# Side-chain choices in a minibinder for PrgE

The target is PrgE from Lactococcus, annotated as a type III secretion system protein. The site is a surface of beta strands and their neighboring loops, with a mix of aromatic, polar and charged side chains.

Target sequence: MGSYKKHEGVREKKEHKMFAEGVHEGTIKFVKLTKSSSGSDMMSLLVEGKEGEGAFYNLAFSPDNIEASEDFMNYILSSIEDNGVEIPDLDFGYNKDTAQFLKDKAVYIRIKQTTYKGKIDGKIEAFLNQEEFDDEEWDEELD

The binder is a helical miniprotein of 81 residues, starting from this sequence: MSERERRFEEFVREARRLLRERARREGLSESERRRVERYLEWYMSEQDGSPELDELISPAGSKKVAEKVVDMMFEVFEELR

Backbone model:
């Protein structure tokens, strides 16, 4: 009584859910320049799938591991390029121009599921170029 | 249950508590609150099992970290509104 709200109309099928394990198409919907708990520069991305999935990806910019940070950025940019986007001549890294560029870009991702206390978590393991995506998507269809 | 798992659960519990308090304070509908809770769930899925997580969930700093995480979830909500 009182707090009941009648559900009217046809219920939409748009769900907020985890990605299944495997490869997916996604869109970077949110990018934030932030800090890790240890104080390192960190870029946090939210990737959404076509069926209401979502996953965050945190890219740390550690001075102790600058080459790895550059590699991870290049994987993201290669995925974007293979989704039909020309990569501009920007100083890609921990800055606002990079964050603004990444937003709303289509990507290919690989999801690895883990189980923790009976709950299935889906993490972005990698951003993929088109060749990797096509190859792994084909293998999944044979299952 | 390991101490790492216990600290992570405490961190998630604190983040949820802060999220619900803010959702109520800002007058979010039930569906809006569930959206923000889903963003938090996705974020925590990214953090689970990471080596950096042990530093995040230290007893000395976990409330401040939870506040920052919840702030970011509401930034996502406002941007994708």
């Amino acid at each position: 009584m009182g707090s009941y709200k009648k559900h009217e109309g046809v219920r939409e099928k748009k769900e907020h859910k985890m990605f299944a394990e495997g490869v997916h198409e996604g869109t970077i919907k949110f990018v934030k320049l932030t800090k890790s708990s240890s104080g390192s520069d960190m870029m946090s991305l939210l990737v959404e799938g076509k069926e209401g999935e979502g996953a965050f990806y945190n890219l740390a910019f550690s001075p102790d591991n600058i080459e790895a940070s550059e590699d991870f950025m290049n994987y993201i940019l290669s995925s974007i390029e293979d989704n039909g986007v020309e990569i501009p001549d920007l100083d890609f890294g921990y800055n606002k121009d990079t964050a603004q560029f990444l937003k709303d870009k289509a990507v290919y991702i690989r999801i690895k599921q883990t189980t923790y206390k009976g709950k299935i978590d889906g993490k972005i393991e990698a951003f993929l170029n088109q060749e990797e995506f096509d190859d792994e998507e084909w293998d999944e269809e044979l299952d | 249950m390991s101490e790492r798992e216990r600290r992570f659960e405490e961190f998630v519990r604190e983040a949820r508590r802060l999220l619900r308090e803010r959702a109520r304070r800002e007058g979010l509908s039930e569906s809006e609150r569930r959206r923000v809770e889903r963003y938090l769930e996705w974020y925590m899925s990214e953090q689970d099992g990471s080596p950096e997580l042990d530093e995040l969930i230290s007893p000395a700093g976990s409330k401040k970290v939870a506040e920052k995480v919840v702030d970011m979830m509401f930034e996502v909500f406002e941007e994708l509104r």

All structures and binding effects here come from computation, not from experiment. Each design mutates the current lead, meaning the best binder so far, and is compared with it.

1. Trp42→Gln + Ser50→Tyr + Met73→Trp. The binder's Trp42 lies against a broad target patch including Met18, Leu46 and Phe56, and hydrogen-bonds to the backbone of Lys17 and Gly54. Binder Met73 also touches Phe56, while Ser50 has no steady partner. The combination is predicted to weaken binding greatly, and the starting design stays. No reliable bound arrangement emerges. Losing the tryptophan is a plausible cause, though the three effects cannot be separated.

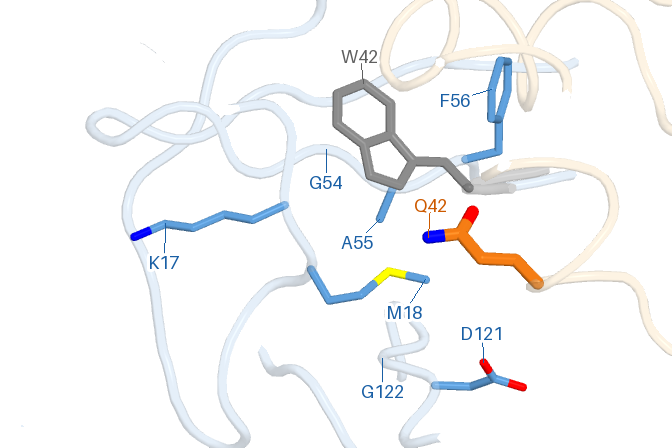
Trp42→Gln overlaid on the earlier pose, with the old side chain gray, the new one orange, and target residues including Met18, Gly54 and Phe56 blue. Throughout, dashed lines are the polar contacts of just the one model drawn; the text counts only contacts that most of the models share.

2. Arg35→Phe + Val76→Arg + Leu80→Phe. The original residues respectively graze target His16, rest on Phe30 and lean against Lys29. In this variant, the modelled interaction is much weaker, and the binder cannot be placed with confidence. A charge forced against Phe30 may be costly, but either new ring could also contribute.

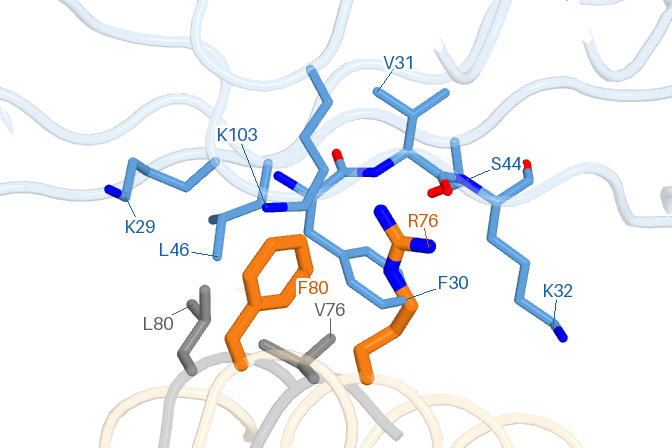
Val76→Arg + Leu80→Phe overlaid on the earlier pose, near target Lys29 and Phe30.

3. Asp48→Ala. This helix 2 aspartate sits near target Asp121, and its backbone hydrogen-bonds to Lys123. Should the binder carry alanine here, its affinity is expected to rise, making this the current lead. Alanine keeps the backbone bond and meets target Tyr116. The gain probably reflects relief of the repulsion between two negative charges.

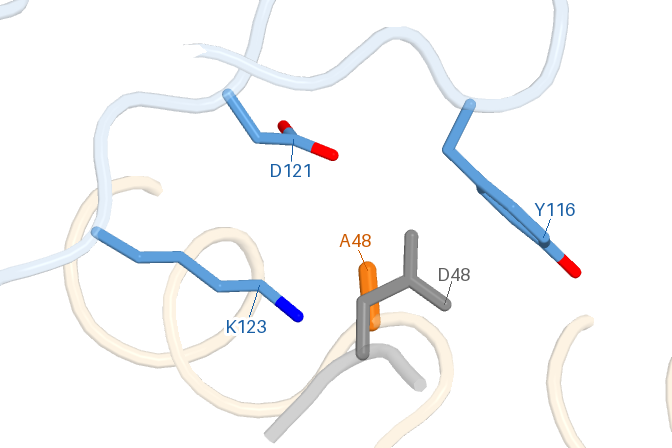
Asp48→Ala with target Tyr116, Asp121 and Lys123.

4. Ser45→Ala + Glu52→Asp + Glu55→Ala. The serine touches target Met18 and hydrogen-bonds to Asp121 and the Gly122 backbone, while both glutamates only skim the target's loop around Ser37. With these mutations introduced, predicted affinity rises, and all three are carried forward. On the binder, Ala45 rests on target Asp121 and Ala55 on target Ser37 and Ser38, although Ala48 loses its contacts. The new Asp52 hydrogen-bonds to the backbones and side chains of both serines. Its shorter reach seems to suit the loop, but the credit may be shared.

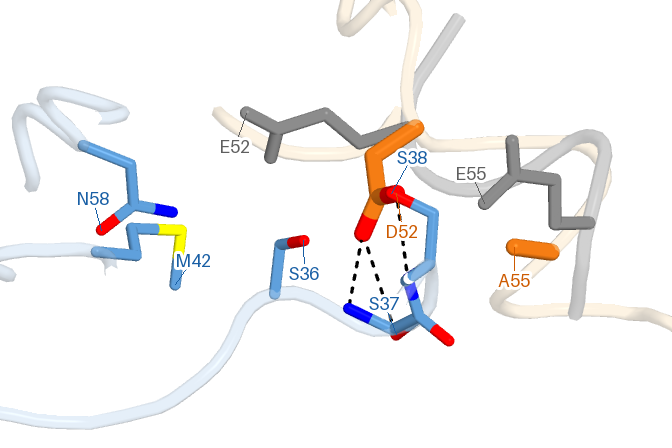
Glu52→Asp + Glu55→Ala with target Ser36, Ser37 and Ser38.

5. Val65→Asn. This helix 4 valine only brushes target Ser37. The mutation strengthens predicted binding and joins the current lead. Asparagine makes the same glancing contact, so the interface offers no clear explanation.

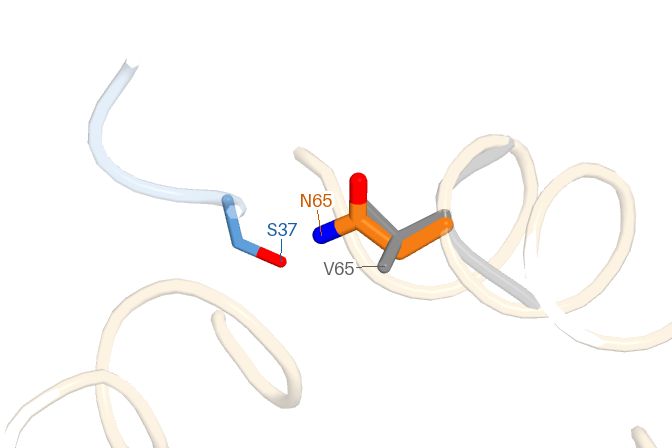
Val65→Asn beside target Ser37.

6. Tyr43→Ala. The helix 2 tyrosine lies against target Phe56. In this variant, the computed interaction is weakened, so tyrosine stays. Alanine still touches Phe56, but binder Asp52 loses its hydrogen bonds to target Ser37. The large ring may help seat the binder so that other contacts line up.

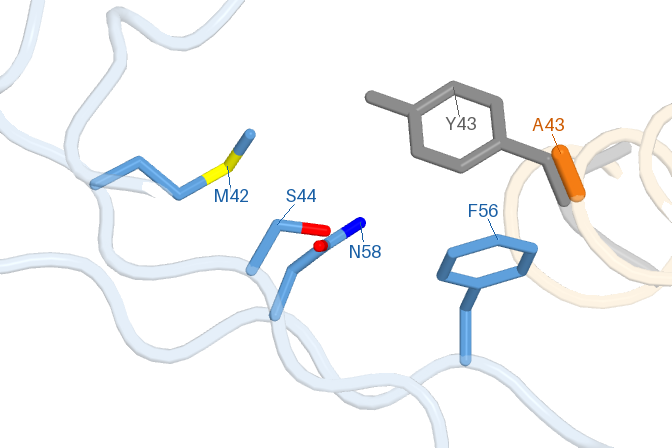
Tyr43→Ala with target Met42, Phe56 and Asn58.

7. Asp52→Ala. From helix 3, the aspartate touches target Ser36 and hydrogen-bonds to Ser37 and Ser38. Should the binder carry alanine instead, its predicted affinity will fall, and the change is dropped. Alanine scarcely reaches the serines, and a methyl group cannot accept hydrogen bonds, which likely explains the loss.

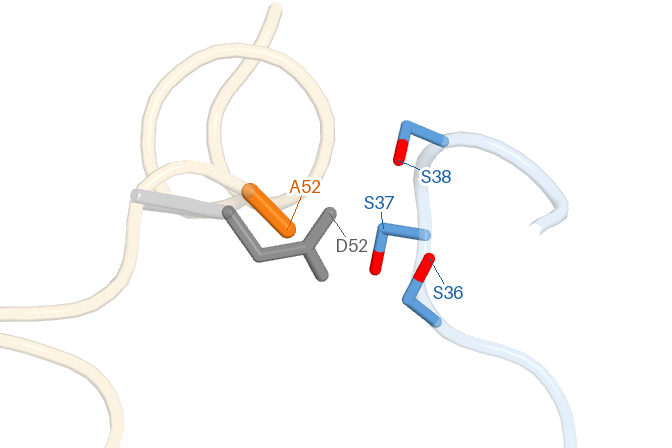
Asp52→Ala with target Ser36, Ser37 and Ser38.

8. Tyr43→Arg. The ring beside target Phe56 gives way to a flexible, positive side chain. With arginine introduced, modelled affinity falls sharply, and the current lead stands. Arginine keeps contact with Phe56 and even adds hydrogen bonds to target Ser44 and Asn58. These apparently cannot repay the cost of losing aromatic packing and partly burying a charge.

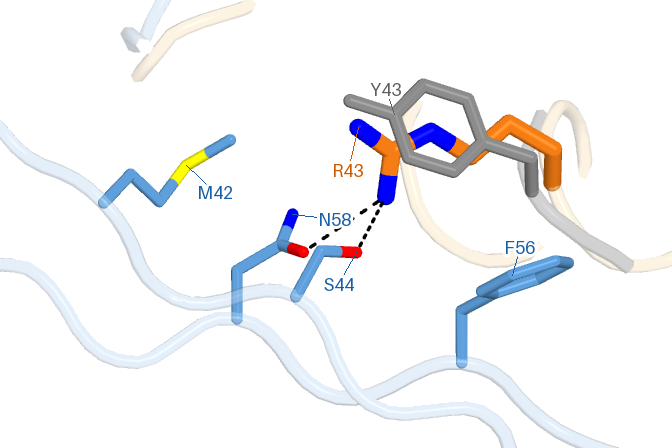
Tyr43→Arg with target Ser44, Phe56 and Asn58.

9. Arg38→Lys. This helix 2 arginine rests against target Lys17. The swap leaves predicted binding essentially unchanged and is not kept. Lysine touches target His16 instead, seemingly trading one peripheral contact for another.

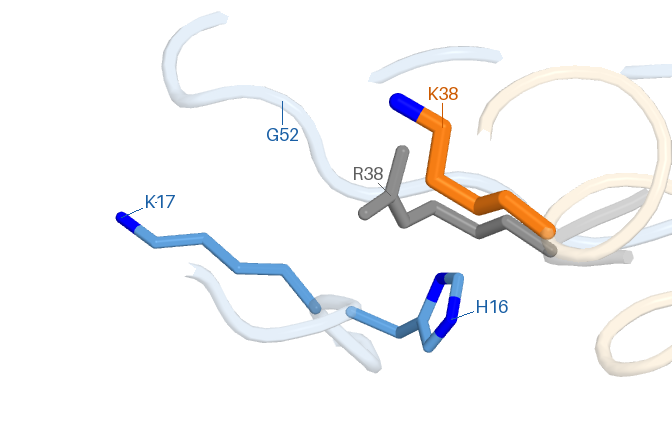
Arg38→Lys with target His16 and Lys17.

10. Asp52→Leu. The aspartate bonded to the target's serine loop becomes a nonpolar residue of similar shape. In this variant, the predicted interaction is far weaker, so aspartate remains. Leucine only grazes target Ser36, Ser38 and Met42, and binder Ala55 loses contact with Ser38. Greasy bulk probably crowds the loop while leaving its polar groups unpaired.

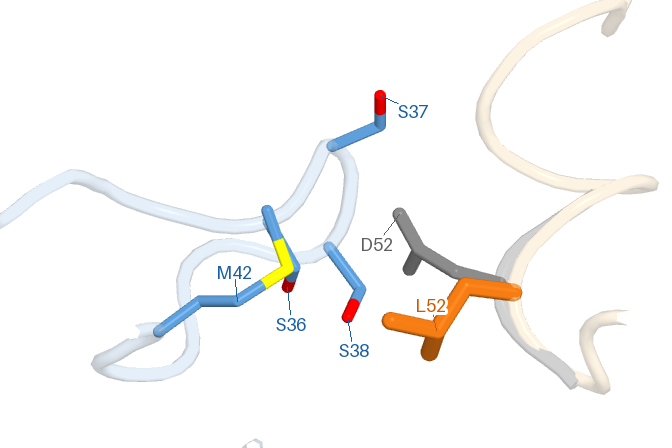
Asp52→Leu with target Ser36, Ser37, Ser38 and Met42.

11. Glu46→Lys. This helix 2 glutamate lies across target Phe56 and Asn58, hydrogen-bonding to the latter. Should the binder carry this charge reversal, its affinity is expected to fall steeply, and glutamate is retained. Lysine touches both residues without making the bond, and binder Met73 and Val76 lose contact with Phe56. Repulsion from nearby target Lys123 may add to the penalty.

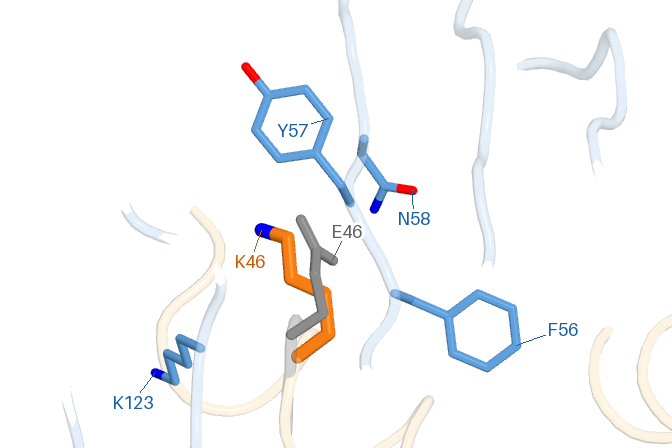
Glu46→Lys with target Phe56, Asn58 and Lys123.

12. Ala45→Arg. The alanine sits against target Asp121. With arginine introduced, computed affinity falls, so alanine stays. Arginine forms a salt bridge with Asp121 and reaches target Tyr116, but binder Trp42 loses its hydrogen bond to target Gly54. The extra bulk may shift helix 2 enough to outweigh the new charge pair.

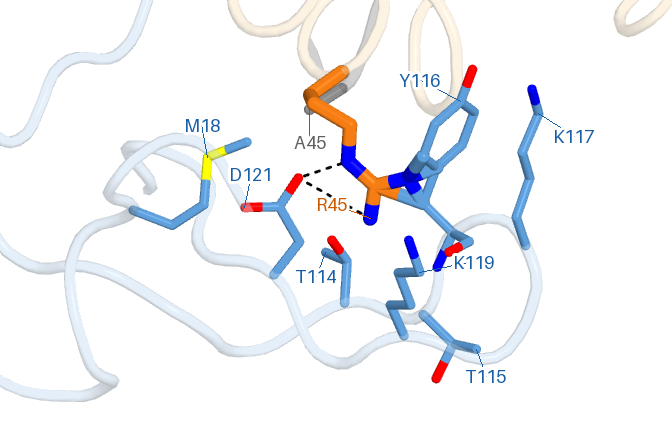
Ala45→Arg with target Met18, Tyr116 and Asp121.

13. Arg38→Ala. This removes most of the side chain that meets target Lys17. The mutation leaves modelled binding about the same and is not adopted. Alanine touches target His16, as the binder's Arg35 and Trp42 now do. As lysine is also tolerated, position 38 appears undemanding.

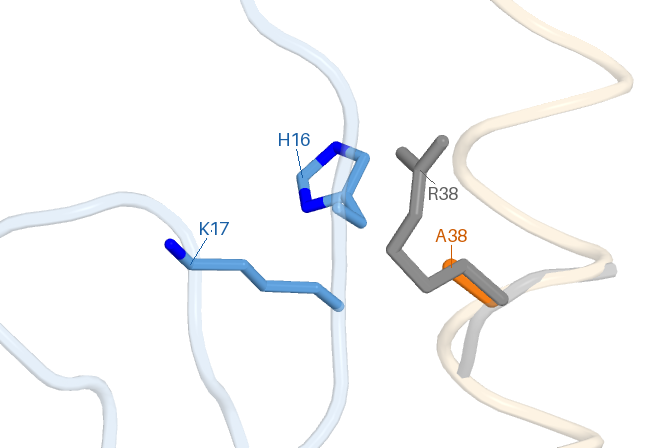
Arg38→Ala with target His16 and Lys17.

14. Glu79→Ala. This helix 4 glutamate touches target Phe30 and forms a salt bridge with Lys103. In this variant, the predicted interaction is roughly preserved, and the current lead is unchanged. Alanine keeps the Phe30 contact, while binder Asp52 loses its hold on target Ser37. The salt bridge seems to add little, as is common for charge pairs exposed to water.

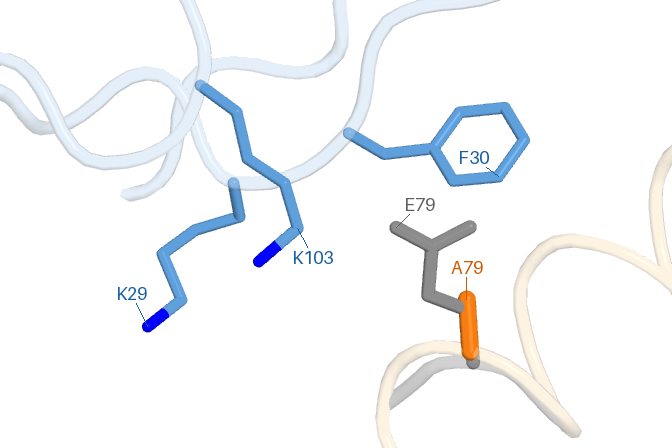
Glu79→Ala with target Phe30 and Lys103.

15. Asp52→Ser. A small hydroxyl replaces the carboxylate that engages target Ser37 and Ser38. Should the binder carry serine, its computed affinity will fall, so the mutation is set aside. Serine makes only faint contact with the loop. Polarity alone seems insufficient without aspartate's reach and two accepting oxygens.

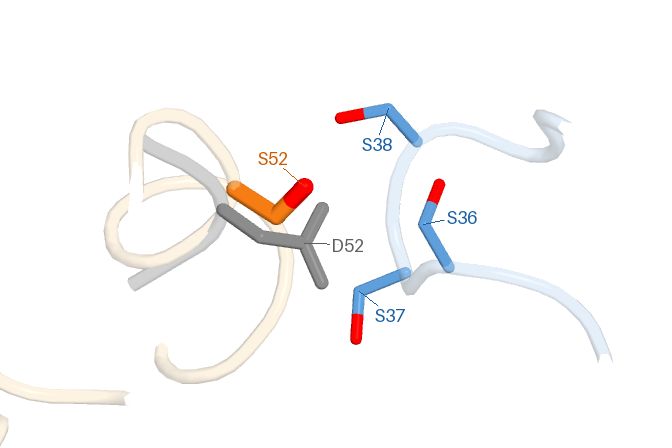
Asp52→Ser with target Ser36, Ser37 and Ser38.

16. Asp52→Tyr. The same loop-binding aspartate becomes a large aromatic residue. With tyrosine introduced, predicted affinity falls, and the current lead holds. The ring lies against target Ser36, Met42 and Ala60, and the residue's backbone bonds to Ser37. This packing may partly offset the lost side-chain bonds, which would explain why tyrosine costs less than leucine.

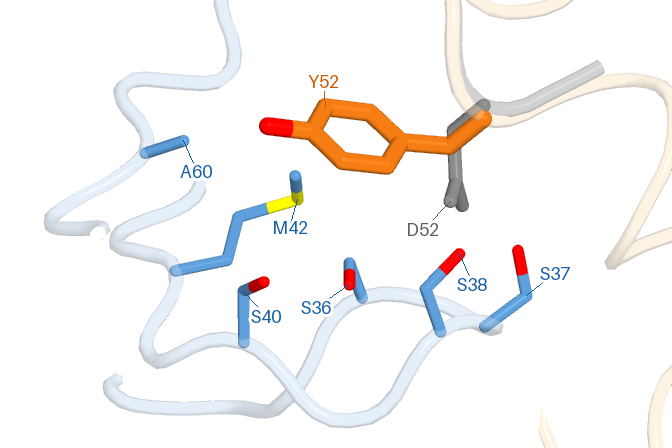
Asp52→Tyr with target Ser36, Ser37, Met42 and Ala60.

17. Glu5→Asp + Glu41→Asp + Glu46→Asp. The first two glutamates brush target Tyr116 and Met18 respectively, while the third engages Phe56 and Asn58. Shortening all three greatly weakens predicted binding, and none is kept. The complex has no dependable geometry, although every charge is conserved. Lost reach at position 46 is a reasonable suspect, but it is not tested alone.

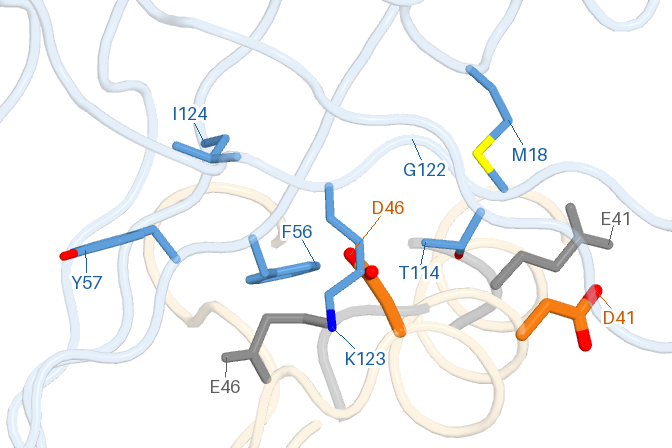
Glu41→Asp + Glu46→Asp overlaid on the earlier pose, near target Met18, Phe56 and Lys123.

18. Glu9→Phe + Ala45→Arg + Leu56→His. The glutamate forms a salt bridge with target Lys117, the alanine touches target Asp121, and the leucine meets target Ser37. In this variant, the modelled interaction is much weaker, and the set is discarded. Phenylalanine finds no stable partner, arginine pairs with Asp121, and histidine hydrogen-bonds to Ser37 as binder Asp52 loses a bond to that serine. The arginine is already unfavorable alone, and the other mutations may deepen the loss.

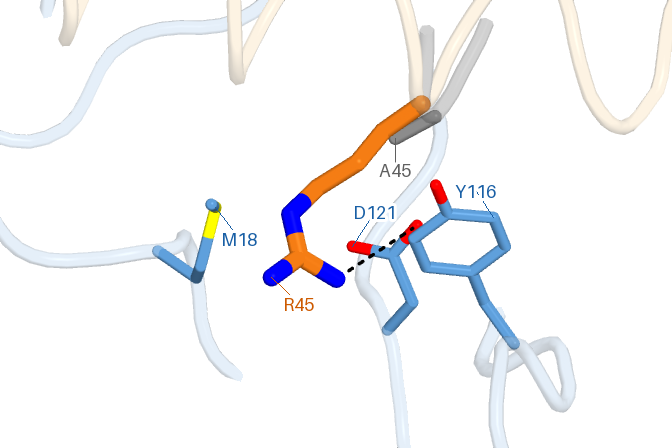
Ala45→Arg with target Met18, Tyr116 and Asp121.

19. Phe8→Leu. This helix 1 ring leans on target Tyr116. Should the binder carry leucine, its affinity is expected to hold about steady, so phenylalanine remains. Leucine also meets Tyr116, and binder Glu46 gains a salt bridge with target Lys123. The Tyr116 contact apparently does not require an aromatic partner.

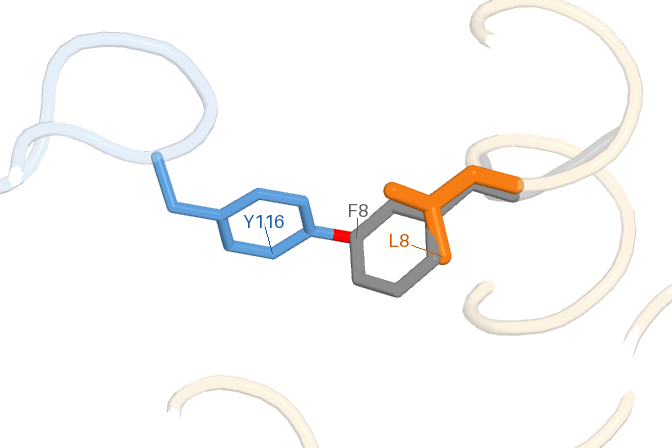
Phe8→Leu beside target Tyr116.

The best overall is design 5, which carries Ser45→Ala + Asp48→Ala + Glu52→Asp + Glu55→Ala + Val65→Asn. It is predicted to bind far better than the starting design, with a confidently modelled interface.

Final sequence: MSERERRFEEFVREARRLLRERARREGLSESERRRVERYLEWYMAEQAGSPDLDALISPAGSKKNAEKVVDMMFEVFEELR

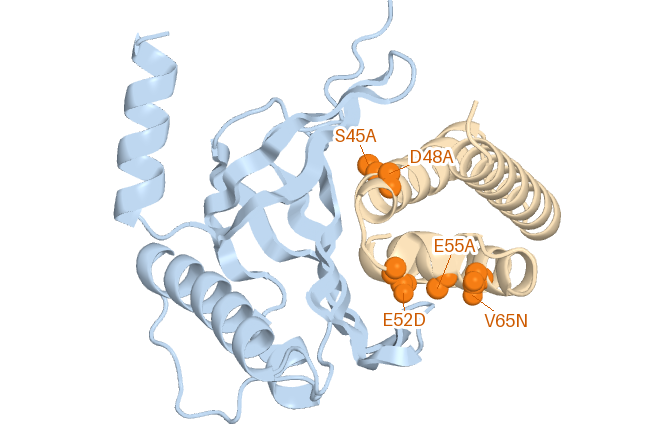
The final complex, with the target pale blue, the binder pale orange, and side chains that differ from the start as orange spheres.

The predictions favor a binder that covers the target's strands with aromatic and nonpolar side chains. The binder's Trp42 and Tyr43 gather around target Phe56, while Met72, Met73 and Val76 on helix 4 cover the target's Phe30 and Phe56 patch. Tyr43 is supported by single mutations, whereas Trp42, Met73 and Val76 are changed only in combinations. Two acidic binder residues supply the key polar contacts: Glu46 reaches target Asn58, and Asp52 fits the target's Ser37 and Ser38 loop.

Near target Asp121, the models prefer small, neutral alanine at binder positions 45 and 48. They also favor asparagine at 65 for unclear reasons, while positions 8, 38 and 79 tolerate the substitutions tried. The choices to avoid are a negative charge at 48, long positive side chains at 43, 45 or 46, and replacing Asp52. On this surface, an added hydrogen bond or salt bridge does not by itself improve predicted binding, so check which existing contacts it displaces.